Nanobody substitutions against a Clostridium molybdopterin-binding protein

A helix-borne tyrosine is the landmark of this site on a molybdopterin-binding protein from Clostridium, and the binder facing it is a 117-residue nanobody. All structures and effects here come from a prediction model, so real binding may differ.

Target: MYKACVIVISDKGYTGEEEDIMGKYLVDLLRKNKFDITAYTIVPEIKDIFKRFLIKCCDEYGVELVVTVNSNSLGREVDDGISIFDEGMTIFKERLDLINKKNLDLGVRGETLIVNVDNTEEIEIDIVKEAIKSIKE

Starting nanobody: DVQLVESGGGVVQPGGSLRLSCVASGYTFSSYLMGWYRQAPGKEREKVAHIFDDGRTDYADSAKGRFTISRDESKNTVYLQMNSLRPEDTAAYYCRALDYDSREHYWGQGTLVTVSS

Numbering runs sequentially along each chain, with no antibody scheme. The tyrosine is target Tyr14, and the binder's CDR1 and CDR3 lie against it. CDR2 covers target Asp11, Thr15 and the Pro44 to Ile46 loop, while framework Lys47 pairs with target Glu17. Each variant is built on the current lead, initially the starting nanobody, and compared with it.

Variant 1 is D58K/L98R. Binder Asp58 in CDR2 sits near the like-charged target Glu17, and Leu98 in CDR3 rests on target Tyr14 and hydrogen bonds to it through the backbone. The interface is predicted to bind far worse, so the lead stays. The model cannot place this variant reliably. A long, charged arginine may fit poorly beside the ring, but Lys58 could equally be responsible.

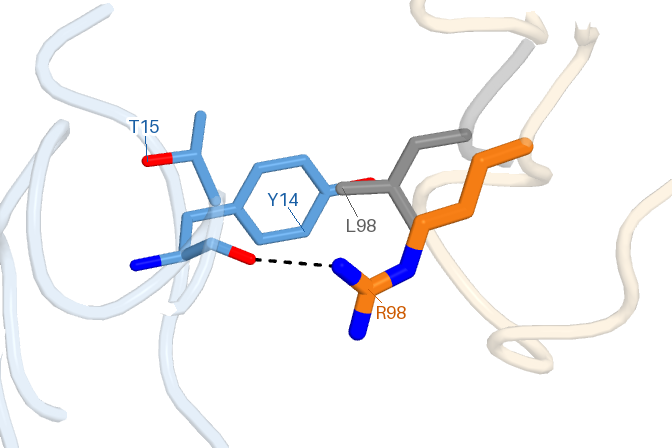
L98R beside target Tyr14 and Thr15, with the old side chain gray, the new one orange and target residues blue. These views use one predicted model apiece and draw its polar contacts as dashes; the text counts only contacts that most of the models share.

Variant 2 is F52N/R96H. Binder Phe52 in CDR2 lies against target Asp11, Pro44 and Ile46, and Arg96 in CDR3 hydrogen bonds to the backbone of target Thr15. Predicted binding is about on par with the current lead, which is kept. The nanobody docks differently, with Asn52 hydrogen bonding to target Asp48 and His96 touching and hydrogen bonding to Tyr14. The tie therefore says little about whether the old side chains are dispensable in the original pose.

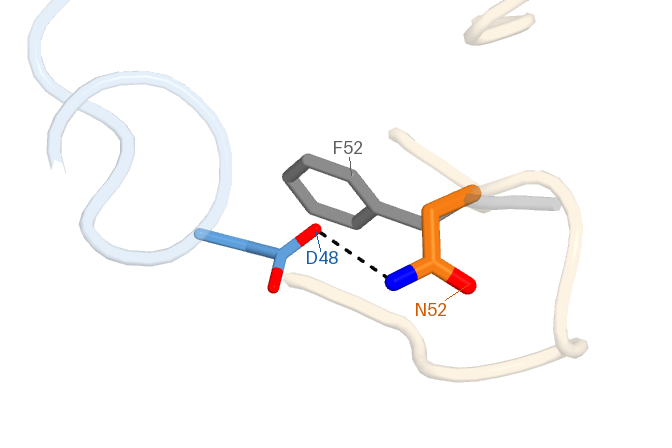
F52N with target Asp48, the old binder superimposed on the variant's pose.

Variant 3 is R103K. Binder Arg103 in CDR3 only grazes target Gly13, Tyr14, Thr41 and Ile42. The substitution presumably leaves the modelled binder level with the lead, and it is not adopted. Lys103 leans on Tyr14 and hydrogen bonds to Thr41 and the Ile42 backbone. Such bonds from a flexible side chain may do little more than replace bonds to water.

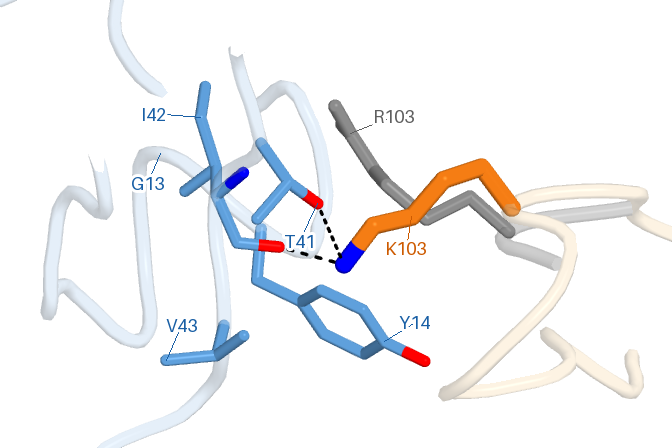
R103K among target Gly13, Tyr14, Thr41, Ile42 and Val43.

Variant 4 is D54A/Y100F. Binder Asp54 in CDR2 touches target Ile46. Tyr100 in CDR3 contacts target Tyr14, Pro44, Ile46 and Ile49, and its backbone hydrogen bonds to Tyr14. Computed affinity is about the same, and the lead stands. Ala54 has no lasting contact, while Phe100 keeps the backbone bond and meets Tyr14, Val43, Pro44 and Ile49. The ring seems to serve here without its hydroxyl, though the two changes could offset each other.

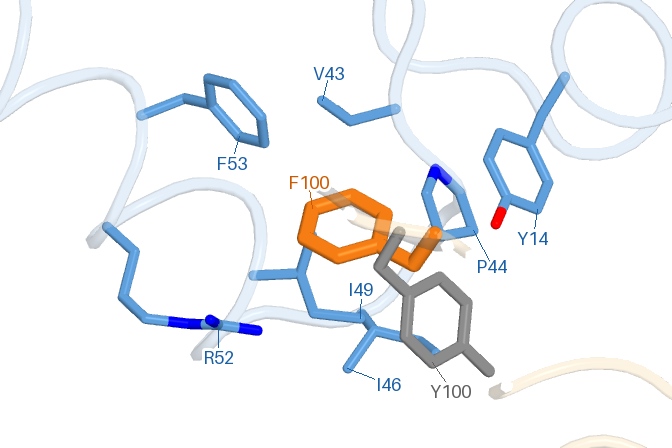
Y100F with target Tyr14, Val43, Pro44, Ile46 and Ile49.

Variant 5 is L98G, removing the binder side chain that rests on target Tyr14. The prediction is that it strengthens binding, and it becomes the current lead. Gly98 hardly meets Tyr14, but binder Arg96 now lies against target Thr15 and binder His105 against Tyr14. My reading is that glycine gives CDR3 the room or backbone freedom to settle closer, outweighing the lost leucine contact.

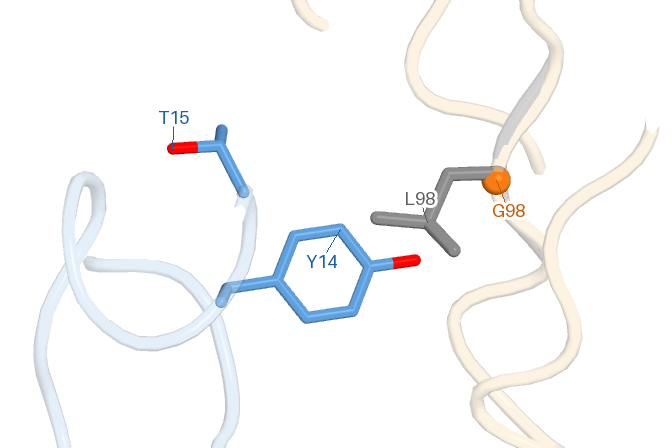
L98G next to target Tyr14 and Thr15.

Variant 6 is F52R/R56E. Binder Phe52 covers target Asp11, Pro44 and Ile46, while Arg56, also in CDR2, forms a salt bridge to Asp11 and a hydrogen bond to the backbone of target Glu45. Association is predicted to be strongly disfavored relative to the lead, so both are dropped. No dependable pose emerges. Glu56 would bring negative charge toward Asp11, and Arg52 would put charge on a partly nonpolar surface; either could be costly.

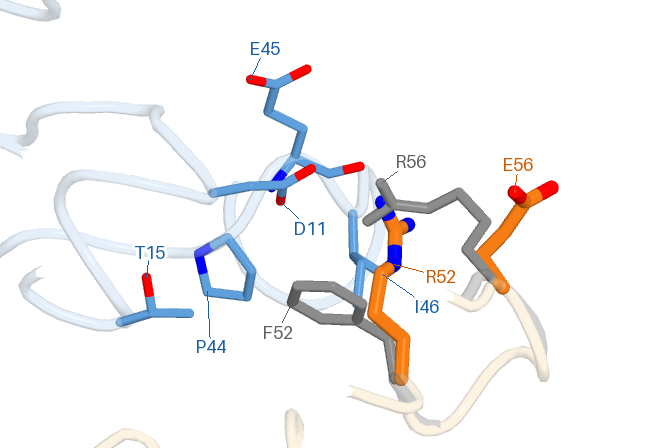
F52R/R56E overlaid on the earlier design's pose, near target Asp11, Pro44, Glu45 and Ile46.

Variant 7 is D53I. Binder Asp53 in CDR2 just brushes target Ile46. The modelled interface binds better, and Ile53 joins Gly98 in the lead. It makes only glancing contact with target Ile46 and Ile49, and binder Tyr100 comes away from Ile49. The contacts do not really explain the gain, although removing a charge beside these isoleucines may help.

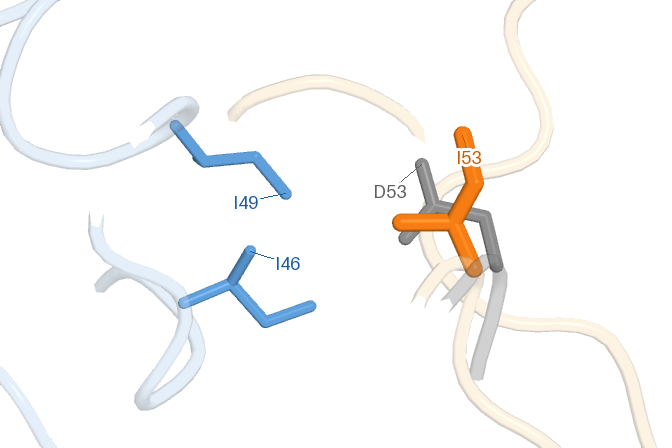
D53I near target Ile46 and Ile49.

Variant 8 is Y100F/D101E. In the current lead, binder Tyr100 sits against target Phe53, and Asp101 in CDR3 skims target Tyr14 and Thr41. Predicted binding is worse than the lead's, so neither is kept. Phe100 contacts target Ile49 and Arg52, Glu101 finds no stable partner, and binder Asp99 loses its backbone hydrogen bond to Tyr14. That suggests a disturbed loop. Y100F was tolerated in variant 4, but in a different background, so I cannot pin this on D101E.

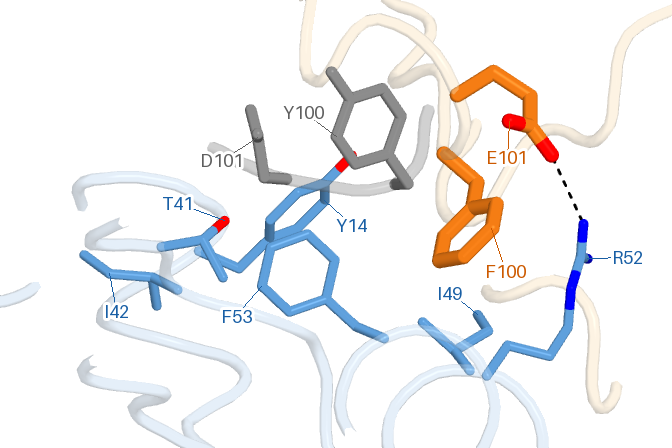
Y100F/D101E with target Tyr14, Thr41, Ile49, Arg52 and Phe53.

Variant 9 is F52L/R56H, again replacing the binder's ring over target Asp11, Pro44 and Ile46 and its arginine bonded to Asp11 and Glu45. This presumably makes the binder far inferior in the model, and the lead is unchanged. The pose shifts, bringing Leu52 to target Ile49 and Arg52, and His56 into a hydrogen bond with that same arginine. Binder Leu33 and Tyr37 gain contacts, but Lys47 loses its salt bridge to target Glu17. The shorter, mostly neutral histidine is probably a poor partner for Asp11, though the lost ring may matter too.

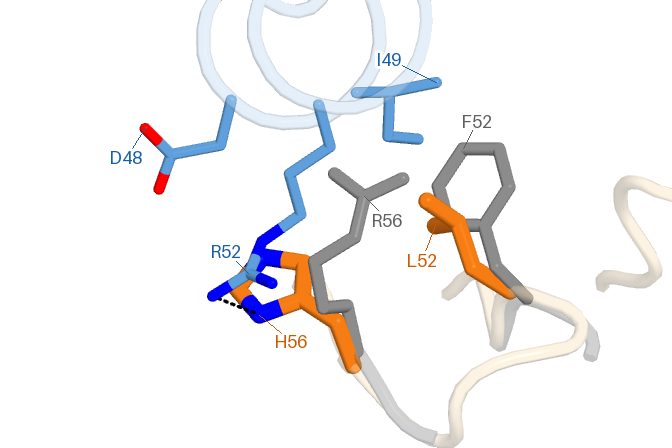
F52L/R56H with target Asp48, Ile49 and Arg52, the old binder superimposed on the variant's pose.

Variant 10 is D99W/S102Y, both in CDR3. Binder Asp99 hydrogen bonds to target Tyr14 through its backbone, and Ser102 touches the same residue. Predicted affinity is higher, and both substitutions enter the lead. Trp99 keeps the backbone bond, while Tyr102 spreads across Tyr14 and the target strand residues Thr41 and Ile42. An aromatic ring can cover surface that serine cannot reach, which is a plausible reason, but neither change is tested alone.

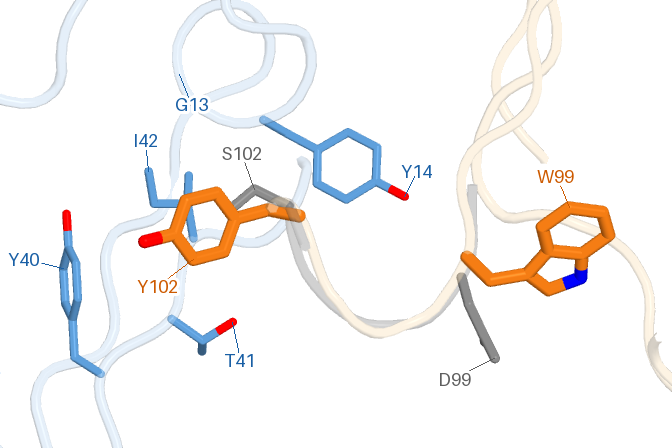
D99W/S102Y with target Tyr14, Tyr40, Thr41 and Ile42.

Variant 11 is R56L, changing only the binder arginine that bonds to target Asp11 and the Glu45 backbone. It is expected to weaken binding, so Arg56 stays. Leu56 touches target Arg76, and binder Asp58 picks up a salt bridge to target Lys12. Evidently these do not replace a long, positive hydrogen bond donor at an acidic spot, a reading that also fits variants 6 and 9.

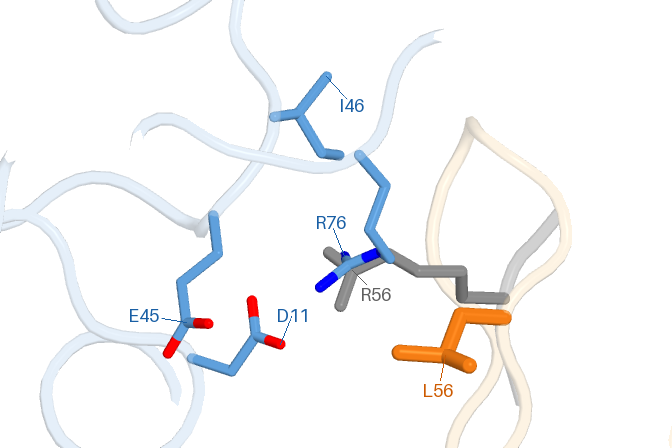
R56L with target Asp11, Glu45, Ile46 and Arg76.

Variant 12 is Y32V. Binder Tyr32 in CDR1 now lies across target Tyr14, Pro44 and Ile49. Computed association is roughly on par with the lead, which keeps its tyrosine. Val32 still reaches Tyr14 and Pro44, while binder Tyr100 takes up Ile49 and binder Phe52 gains target Ile46. Binder Leu33 loses target Thr15, and Gly98 its backbone bond to Tyr14. The gains and losses appear to cancel.

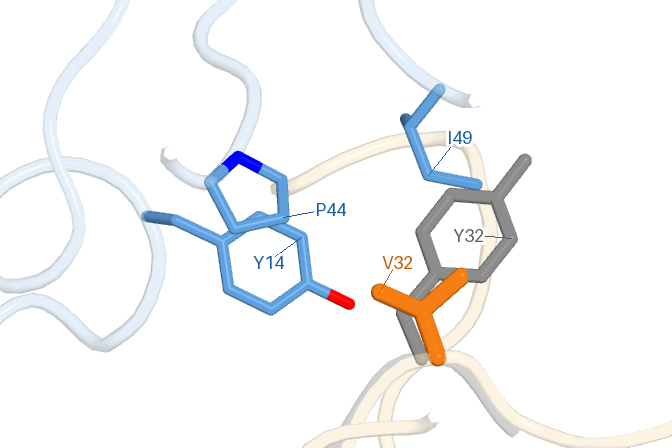
Y32V against target Tyr14, Pro44 and Ile49.

Variant 13 is L33Q. Binder Leu33 in CDR1 nestles against target Tyr14 and Thr15. The interface is predicted to bind much worse, and the substitution is discarded. Gln33 holds only Tyr14, and the pose slides. Binder Tyr32 loses Tyr14, Pro44 and Ile49, while binder Tyr37, Lys47 and His50 form new contacts around Tyr14 and Thr15. A polar amide probably suits the ring and the threonine methyl poorly, unseating CDR1.

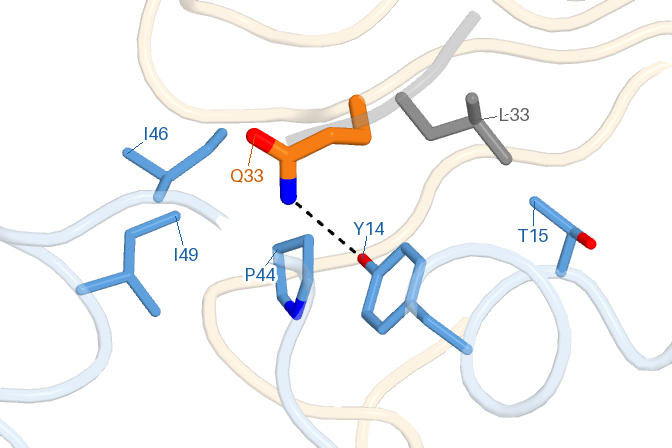
L33Q with target Tyr14, Thr15, Pro44, Ile46 and Ile49.

Variant 14 is D54L, at the binder aspartate touching target Ile46. Modelled binding is worse than that of the lead, so Asp54 remains. Leu54 scarcely reaches Ile46; binder Phe52 gains that contact, and binder Leu33 loses target Thr15. Since alanine was tolerated in variant 4, albeit alongside another change, I suspect leucine's bulk more than the missing charge.

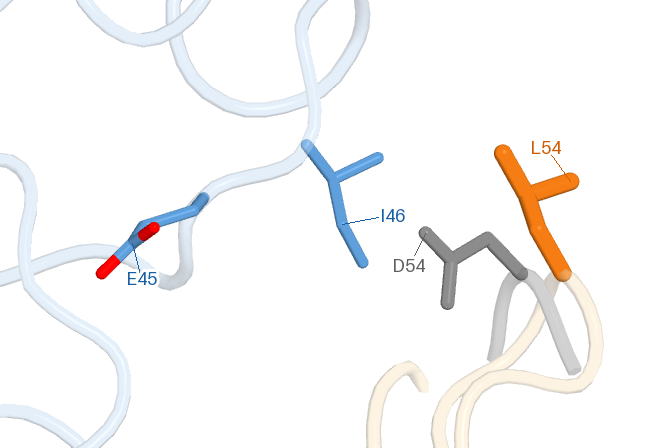
D54L beside target Glu45 and Ile46.

Variant 15 is G98L/W99D, restoring the starting residues at two CDR3 positions whose backbones hydrogen bond to target Tyr14. The modelled binder is far inferior to the lead, and both reversions are rejected. The backbone bonds survive, Leu98 rests on Tyr14 again, and binder Tyr100 adds its own backbone bond. Yet binder Tyr32 loses target Tyr14, Pro44 and Ile49. Leucine may crowd the site, consistent with variant 5, though losing Trp99 could contribute.

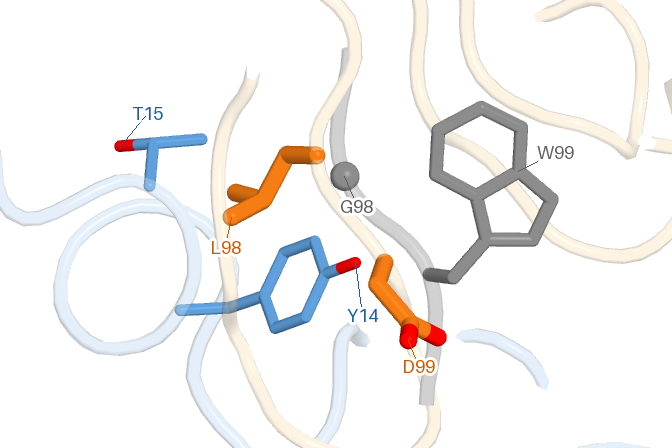
G98L/W99D with target Tyr14 and Thr15.

The best design overall is variant 10, carrying D53I/L98G/D99W/S102Y. It is predicted to bind far better than the starting nanobody, with a confidently modelled interface.

Final nanobody: DVQLVESGGGVVQPGGSLRLSCVASGYTFSSYLMGWYRQAPGKEREKVAHIFIDGRTDYADSAKGRFTISRDESKNTVYLQMNSLRPEDTAAYYCRAGWYDYREHYWGQGTLVTVSS

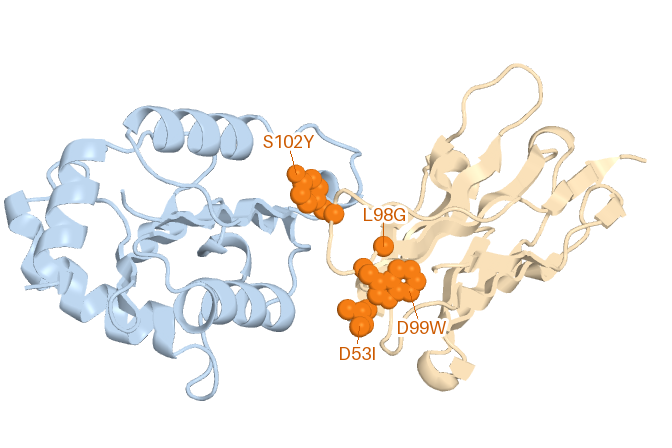
The whole final complex, with the target pale blue, the binder pale orange and side chains that differ from the start as orange spheres.

The predictions favor a binder that closely surrounds target Tyr14. That means nonpolar Leu33 against Tyr14 and Thr15, glycine at binder position 98, and backbone hydrogen bonds from positions 98 and 99. Trp99 and Tyr102 are favored as a pair, with Tyr102 extending to target Thr41 and Ile42. Binder position 32 accepts tyrosine or valine over Tyr14 and Pro44, and position 53 prefers isoleucine to aspartate near target Ile46 and Ile49.

On the acidic side, the predictions favor Arg56 reaching target Asp11 and the Glu45 backbone. Binder Phe52 over target Pro44, Lys47 at Glu17, Arg96 at Thr15 and Tyr100 at Phe53 complete the modelled interface, though none is tested alone. Avoid glutamine at binder position 33, leucine at 54, bulk at 98 and loss of the arginine at 56. Extra contacts at one residue are a poor guide unless its neighbors stay seated.